# Editing a nanobody against an HxlR-type protein

A lone phenylalanine supplied the only aromatic ring in a mostly helical site rich in leucines and basic residues. That site belonged to the target, an HTH hxlR-type domain-containing protein from Bacillales, and the binder was a nanobody. Every structure and binding effect described here was computed rather than measured.

Target sequence: MDVRKEDELCLISIREALEVVRGKWSFLVLSLLSLGPQRFNQMRRNLDNISIKSLTDVLRHLEHYKVINRQVFPTVPVAVEYSLTDKGREYIPVLAQMRKWGENWGEHPQLVDGREHRCSTNRRALKNSPNRQLS

Starting nanobody: QVQLVESGGGLVQPGGSLRLSCAASRSISDFYAVGWYRQAPGKERESVASHVLGILTVYADSVKGRFTISRDNAKNTVYLQMNSLKPEDTAVYYCTTQEDIDSPDSWGQGTQVTVSS

A model of the two together, with the target as the first chain:
């Protein structure tokens, strides 16, 4: 096989990994499901009352990439339970490495209750990066 | 292997507060999850509070709004602030860490919390 074609196929696969975590909620939903199966209303409570639309959209997105599974129970009212697939469980270490990188190198403070905050272990970001963040 | 040492348990009246501490022998930011479990007499261990991937905090419904997990990475310490304590909070509280998904893989010896009139 041509090495350049093989490299192009690998890039496409890596781009899929990036699409899985697109948006704020993908990280949080995957992290929550790593604790075990969750029903829709459980996830809403644990995600600070995420809107129904946002949760529905992110669950559909994650299901499309086959990292979560949806099971419907014939109760009254109907109950829907979500869990990680094998593919989803293998993605969790990727999230852990992204979190670790952000702890060590993230440069963007976040406002909490009107005050600036940074991740608690962000000891290198501002001193080792003389240029402004360009994104 | 990590060693976990809990402290701060004790006897308190209903409505009172306690703060549990858990000193870890390694950096707690290295773990997938850190948290607190409890076990009441005759019951199974149950999750009380978990901090997952450093981005998600989950509480048991029975303690949400009353208990707060926090951590001090510089001291390798995890805390559980317990307010508005009730008799049903009486249990042995365990500090836990988890290096991978599935379930906690390291446990402290536990600290007794008793809420009684």
């Amino acid at each position: 096989m041509d090495v350049r074609k093989e490299d192009e196929l690998c890039l496409i696969s890596i781009r899929e990994a990036l699409e899985v975590v697109r948006g704020k909620w993908s990280f949080l939903v995957l992290s929550l499901l790593s604790l075990g199966p969750q029903r829709f209303n459980q996830m809403r409570r644990n995600l600070d009352n995420i809107s129904i639309k946002s949760l529905t959209d992110v669950l559909r997105h994650l299901e499309h990439y086959k990292v979560i599974n949806r099971q419907v129970f014939p109760t009254v009212p109907v109950a829907v339970e979500y869990s990680l697939t094998d593919k989803g469980r293998e993605y969790i270490p990727v999230l852990a490495q992204m979190r670790k990188w952000g702890e060590n190198w993230g440069e963007h403070p976040q406002l909490v209750d009107g005050r600036e905050h940074r991740c608690s272990t962000n000891r290198r970001a501002l001193k080792n990066s003389p240029n402004r963040q360009l994104s | 292997q990590v060693q976990l040492v809990e402290s701060g348990g004790g006897l308190v009246q209903p409505g009172g507060s306690l703060r549990l501490s858990c000193a870890a022998s390694r950096s707690i930011s290295d773990f997938y999850a850190v948290g607190w479990y409890r076990q009441a007499p005759g019951k199974e261990r149950e999750s009380v509070a978990s901090h997952v991937l450093g981005i998600l905090t989950v509480y048991a419904d029975s303690v949400k709004g009353r208990f707060t997990i926090s951590r001090d990475n510089a001291k390798n310490t995890v805390y559980l602030q317990m307010n508005s304590l009730k008799p049903e909070d009486t249990a042995v509280y365990y500090c836990t860490t988890q290096e991978d998904i599935d379930s906690p893989d390291s446990w402290g010896q536990g600290t007794q919390v008793t809420v009684s009139s």

Numbering runs sequentially along each chain, without an antibody scheme. In the starting model, the binder's CDR2 loop laid Val52, Leu53, Ile55, Leu56 and Val58 across a surface that included target Phe27, Leu28, Ser31, Leu32 and Leu35. Binder Tyr32 in CDR1 and Ile101 in CDR3 met target Ser34 and Ile92, while binder Asp30 and Asp61 formed salt bridges with target Lys100 and Arg45, respectively.

Each design was made by editing the best nanobody so far, called the template, and was compared with it.

## Tyr32→Phe and Ile55→Gln

Tyr32→Phe in CDR1 with Ile55→Gln in CDR2 was predicted to be harmful. Tyr32 had hydrogen-bonded to target Ser34, and Ile55 had rested against target Phe27 and Leu28. The edits removed a hydroxyl and put a polar amide in a nonpolar spot. Either could have mattered, and the design could not be placed reliably on the target.

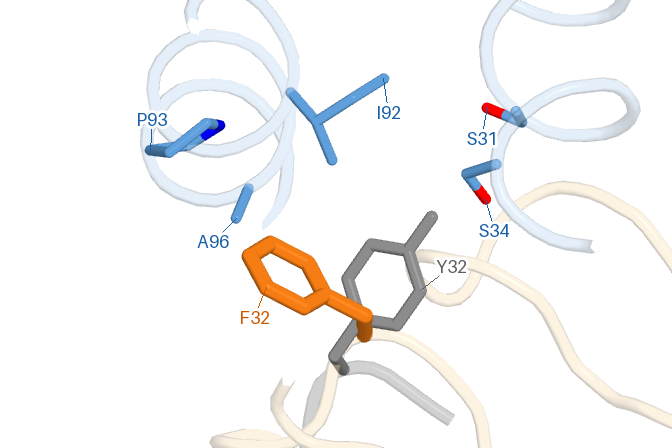
Tyr32→Phe is shown near target Ser34 and Ile92, with the old side chain gray, the new one orange and target residues blue. These views use one predicted model apiece and draw its polar contacts as dashes; the description keeps to bonds found in a majority of the models.

## Tyr32→Pro and Leu53→Ile

Combining Tyr32→Pro with Leu53→Ile was expected to give a weaker binder. Leu53 had touched target Ser31 and Ala96, with its backbone hydrogen-bonded to target Arg99. No dependable complex emerged. Proline and beta-branched isoleucine both restrict the backbone and may have distorted their loops, but their effects were not separated.

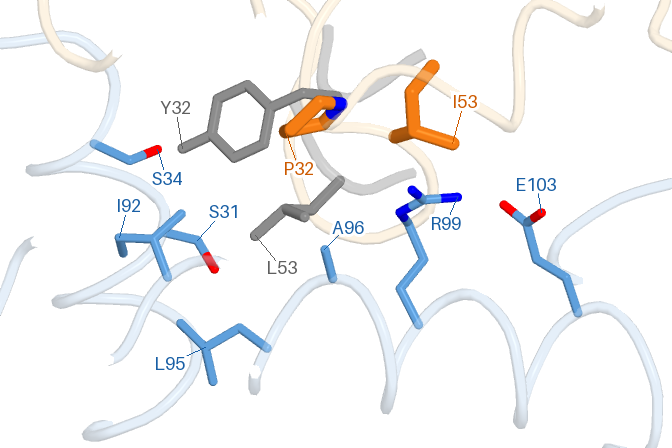
Leu53→Ile and Tyr32→Pro appear with target Ser31, Ser34, Ile92, Ala96 and Arg99.

## Val52→Gln and Gly54→Asp

The CDR2 edits Val52→Gln and Gly54→Asp were computed to be unfavorable together. Val52 had sat against target Ser31 and Leu35, while Gly54 had grazed target Arg99. Aspartate might in principle pair with that arginine, but the new arrangement was too uncertain to tell. Losing either valine's compact hydrophobic surface or glycine's flexibility could have been costly.

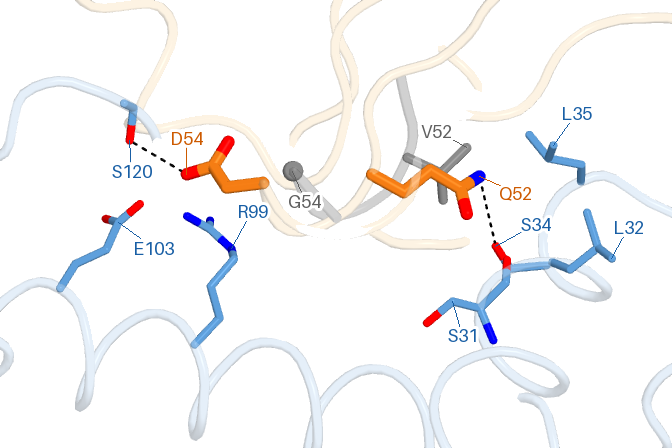
Val52→Gln and Gly54→Asp are drawn with target Ser31, Leu35, Arg99 and Glu103.

## Leu53→Phe

Leu53→Phe alone was predicted to diminish binding. Leucine had fitted against target Ser31 and Ala96, whereas the phenylalanine design found no convincing position. Both side chains are hydrophobic, so the ring's size or rigidity was the likelier problem.

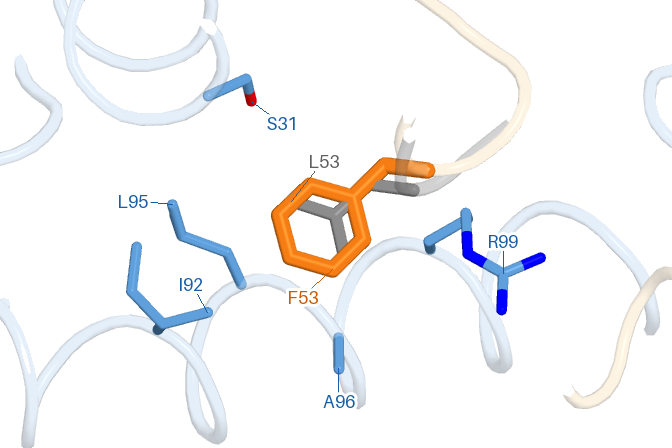
Leu53→Phe is shown beside target Ser31, Leu95, Ala96 and Arg99.

## Thr57→Ser

Thr57→Ser in CDR2 was predicted to be helpful. Both residues only brushed target Asn46, but the neighboring binder Leu56 gained contact with target Leu47. Removing threonine's methyl group may have let the loop settle differently, an example of how an edit can act through a neighbor. This design became the template.

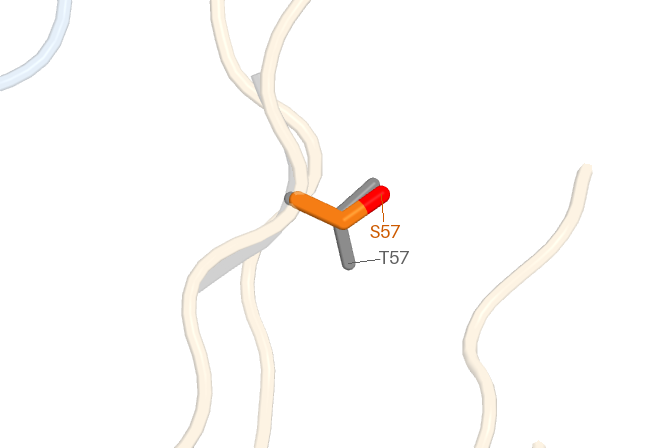
Thr57→Ser is shown with no target residue near enough to draw.

## Leu56→Tyr

With Leu56→Tyr, the nanobody was expected to be a much weaker binder. Leu56 had nestled among target Ser31, Leu32 and Leu47, and the edited design had no trustworthy placement. That largely aliphatic spot probably accommodated a bulky, hydroxyl-tipped ring poorly.

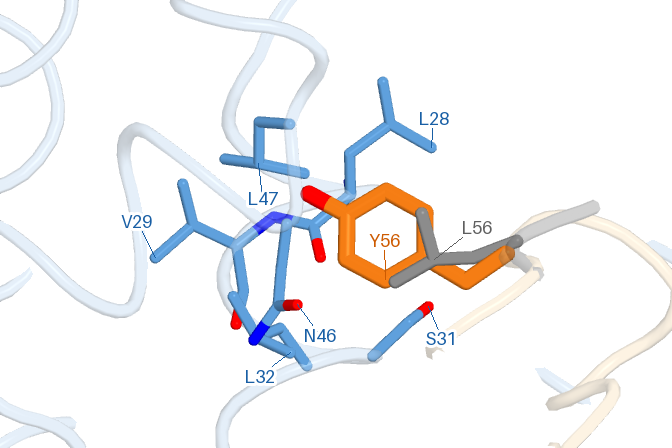
Leu56→Tyr is laid onto the earlier design's pose, among target Leu28, Ser31, Leu32 and Leu47.

## Asp105→Ala

Asp105→Ala in CDR3 was predicted to boost binding greatly. Neither residue made lasting contact with the target. Elsewhere, binder Asp30 gained packing against target Lys100, and binder Tyr32 added a hydrogen bond to the backbone of target Ser34. The effect seemed indirect, and the contacts did not reveal why removing this charge mattered so much. Ala105 joined Ser57 in the template.

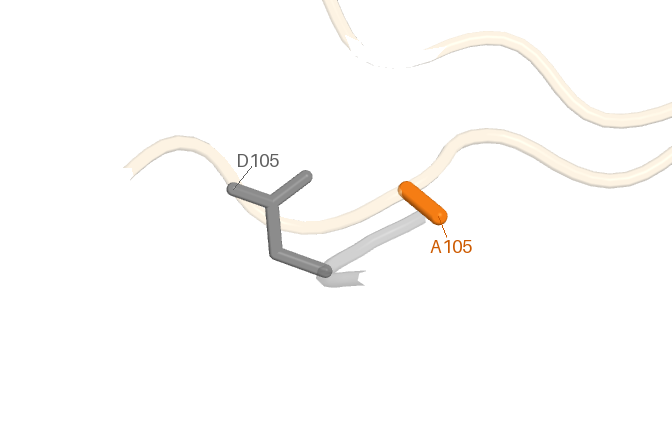
Asp105→Ala appears without any target residue in drawing range.

## Phe31→Leu and Leu56→Ile

Phe31→Leu in CDR1, paired with Leu56→Ile, was expected to hurt badly. The backbone of Phe31 had hydrogen-bonded to target Arg99, but Leu31 held no stable contact. Leu56 had by now reached target Leu28, Ser31, Leu32 and Leu47, of which isoleucine kept only Leu32. Binder Asp30 also lost its salt bridge to target Lys100. Isoleucine's earlier branch point may have shortened its reach, although either edit could have driven the decline.

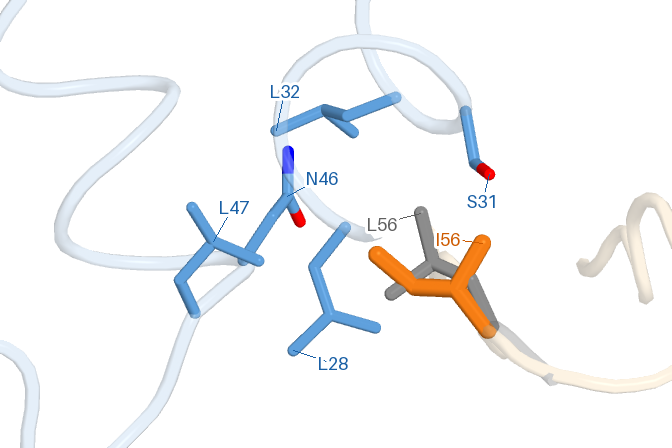
Leu56→Ile is shown with target Leu28, Ser31, Leu32 and Leu47.

## Leu56→Met and Ile101→Trp

The combination of Leu56→Met and Ile101→Trp was computed to be highly unfavorable. Leu56 had occupied the target's leucine cluster, and Ile101 had leaned on target Ser34, Arg89 and Ile92. The new contacts could not be read with confidence. Methionine's flexibility, tryptophan's bulk or both may have spoiled the fit.

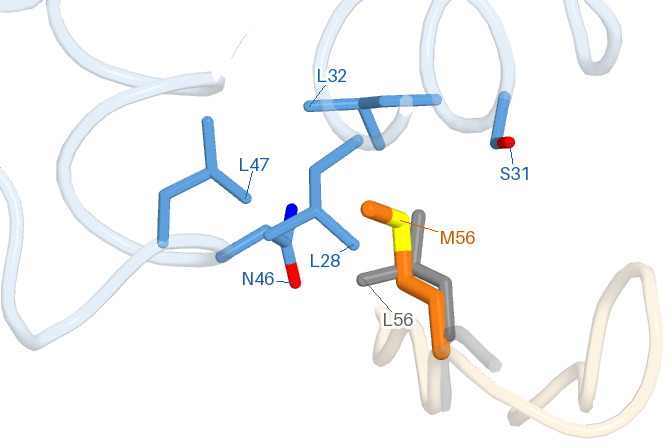
Leu56→Met is drawn near target Leu28, Leu32, Asn46 and Leu47.

## Val34→Met

Val34→Met in CDR1 was predicted to be harmless but brought no gain. Neither side chain engaged the target steadily, which probably explained why the extra length made little difference. The template kept valine.

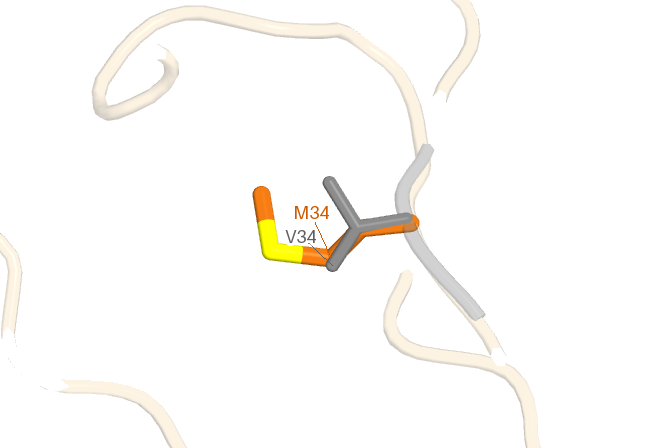
Val34→Met is pictured with no target residue close enough to include.

## Tyr32→Met

Tyr32→Met was expected to leave binding about unchanged. Methionine preserved the packing against target Ser34 and Ile92 but gave up tyrosine's hydrogen bonds to Ser34. Binder Leu53 also lost touch with target Phe27. This suggested that covering the surface mattered more here than hydrogen bonding, which often only replaces bonds to water. The edit was not carried forward.

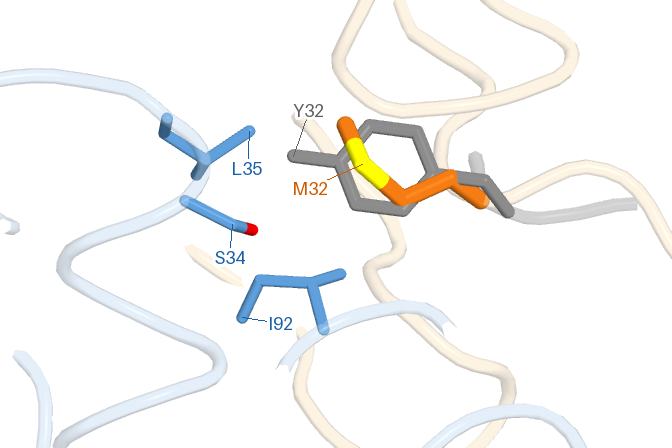
Tyr32→Met appears beside target Ser34, Leu35 and Ile92.

## Val58→Tyr

Val58→Tyr in CDR2 was predicted to diminish binding. Tyrosine retained valine's contact with target Leu35 and extended to target Asn46, which also gained a hydrogen bond from the backbone of binder Tyr59. These additions did not explain the outcome, a reminder that more contact need not mean a better design.

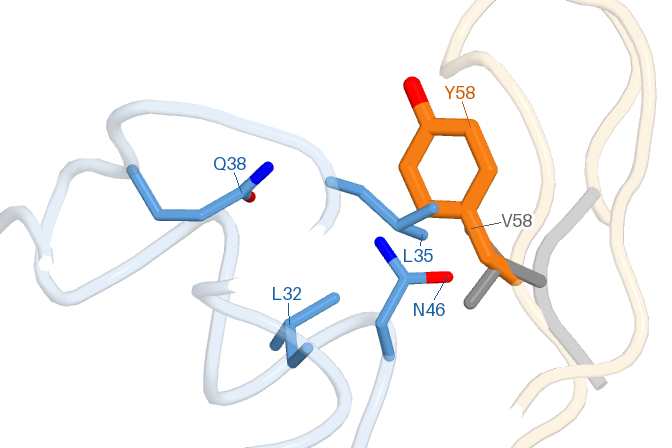
Val58→Tyr is shown with target Leu32, Leu35, Gln38 and Asn46.

## Val52→Phe

Val52→Phe was predicted to be very harmful. Valine had been tucked against target Ser31 and Leu35, and with phenylalanine no credible complex formed. Along with the earlier design containing Gln52, this suggested little room for a larger side chain.

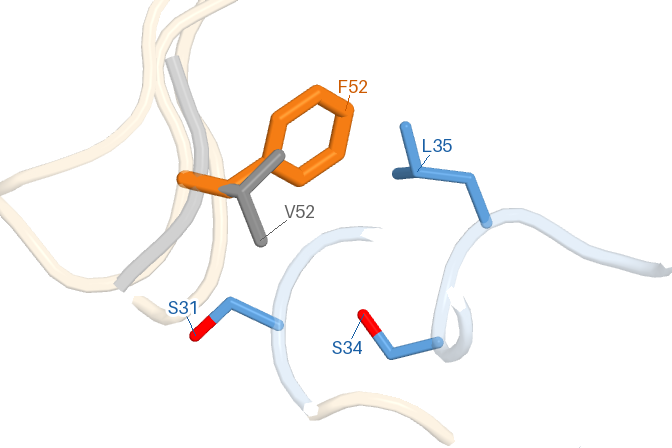
Val52→Phe is drawn next to target Ser31, Ser34 and Leu35.

## Ile101→Val

Ile101→Val was expected to yield a weaker binder. Isoleucine had spanned target Ser34, Arg89 and Ile92, but valine, a carbon shorter, reached only Ile92. Binder Asp102 lost its salt bridge to target Arg89, although binder Lys64 gained a hydrogen bond to target Asn46. The longer side chain apparently helped seat CDR3.

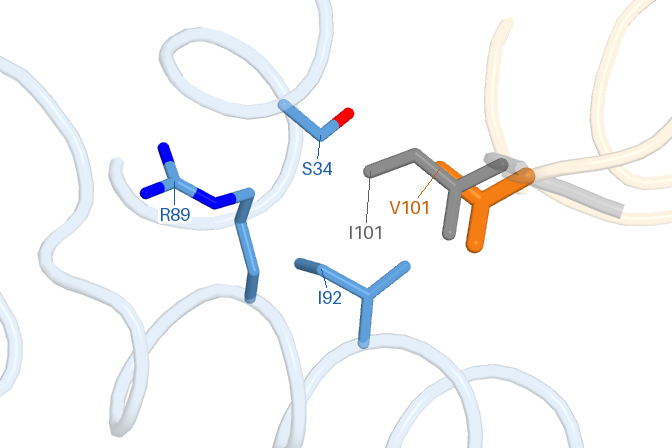
Ile101→Val appears with target Ser34, Arg89 and Ile92.

## Gly54→Gln and Tyr59→Ser

Together, Gly54→Gln and Tyr59→Ser in CDR2 were computed to be roughly neutral. Glutamine pressed against target Arg99, which glycine had only skimmed, while position 59 stayed at the fringe of target Asn46. Other gains included a salt bridge from binder Asp30 to target Arg99, and binder Arg71 no longer sat near that like charge. However, binder Leu53 lost contact with target Phe27 and Ser31. The changes may have canceled out, and neither edit was kept.

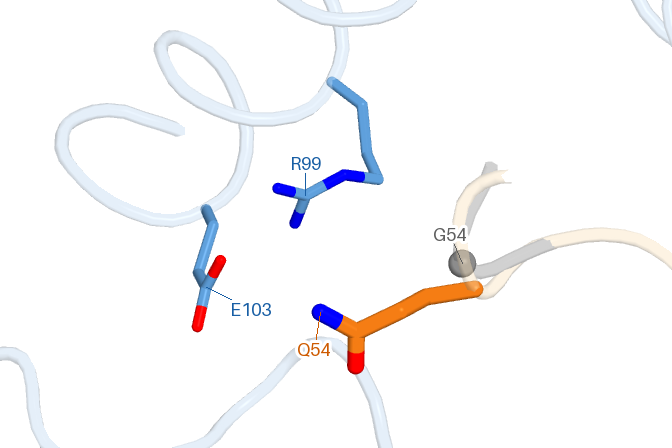
Gly54→Gln is shown near target Arg99 and Glu103.

## Ile101→Thr

Ile101→Thr was predicted to diminish binding sharply. Like valine, threonine kept only the contact with target Ile92. In addition, binder Tyr32 lost its hydrogen bonds to target Ser34, and binder Asp30 its packing against target Lys100. New polar links from binder Ser29 and Arg71 to target Glu103 did not compensate. Since threonine and valine are similar in size, polarity probably added to the cost of shortening.

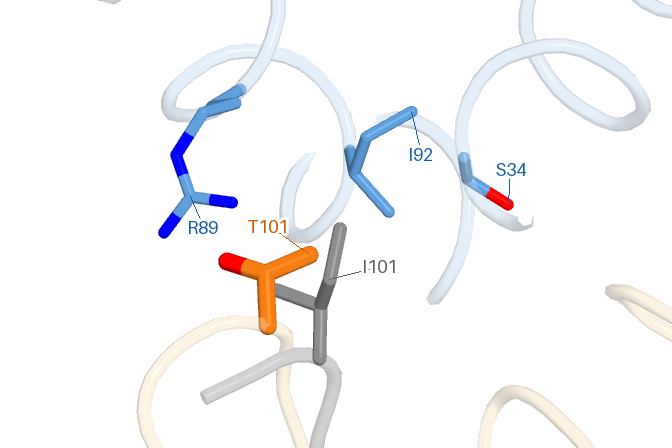
Ile101→Thr is pictured beside target Ser34, Arg89 and Ile92.

## Tyr32→Glu

Tyr32→Glu was expected to hurt severely. Tyrosine had covered target Ser34 and Ile92, whereas the glutamate design's position was unresolved. Because methionine had been tolerated, losing the ring and its hydroxyl seemed an insufficient explanation. The cost of burying a charge beside target Ile92 was more plausible.

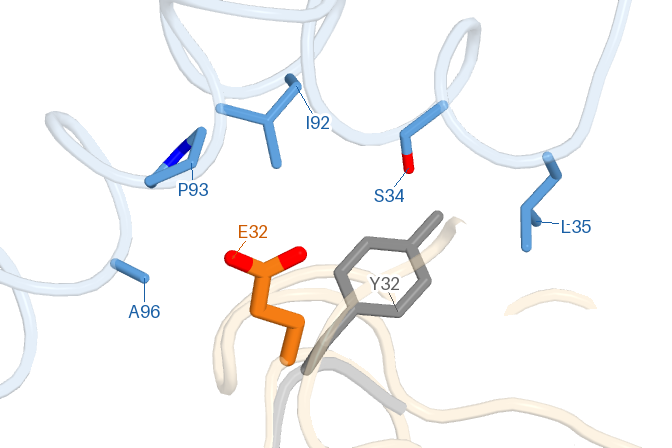
Tyr32→Glu is drawn with target Ser34, Leu35, Ile92 and Ala96.

## Ala33→Leu and Ile55→Val

Ala33→Leu in CDR1 with Ile55→Val was expected to help. Alanine had made no consistent contact, while leucine just reached target Leu35. Valine retained isoleucine's contacts with target Phe27 and Leu28. The pair may have refined the hydrophobic fit, but these small changes did not clearly explain the gain, and neither edit was tried alone. Both entered the template.

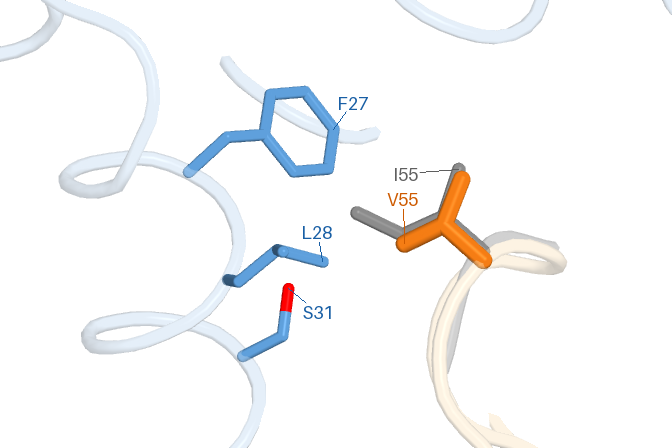
Ile55→Val is shown against target Phe27, Leu28 and Ser31.

## Ala33→Leu, Ile55→Val, Thr57→Ser and Asp105→Ala together

The best design overall carried these four edits and was expected to be a much stronger binder than the starting nanobody. Its interface was predicted with moderate confidence.

Final nanobody: QVQLVESGGGLVQPGGSLRLSCAASRSISDFYLVGWYRQAPGKERESVASHVLGVLSVYADSVKGRFTISRDNAKNTVYLQMNSLKPEDTAVYYCTTQEDIDSPASWGQGTQVTVSS

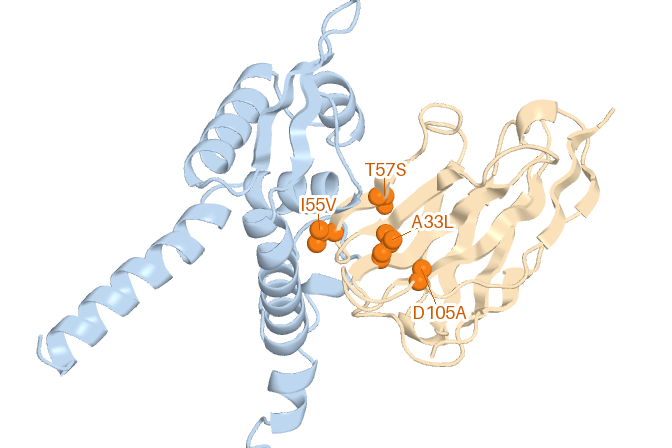
The whole final complex is shown with the target pale blue, the binder pale orange and side chains that differ from the start as orange spheres.

## What this target wanted from a binder

The predictions favored aliphatic CDR2 side chains fitted to the target's leucine-rich surface. Binder Val52 and Val58 lay against target Leu35, Leu53 against target Ser31 and Ala96, Val55 against target Phe27 and Leu28, and Leu56 against target Leu32 and Leu47. Aromatic replacements at binder positions 52, 53, 56 and 58 were each disfavored.

Near target Ile92, the predictions favored isoleucine at binder position 101 over shorter or more polar residues. Binder position 32 accepted tyrosine or methionine, both large and uncharged, but not glutamate. Around this core, the best model held salt bridges from binder Asp30, Asp61 and Asp102 to target Lys100, Arg45 and Arg89, respectively, though those aspartates were never edited.

Overall, the predictions favored preserving the core's shape and hydrophobic character while making modest edits outside it, such as serine at binder position 57 and alanine at 105.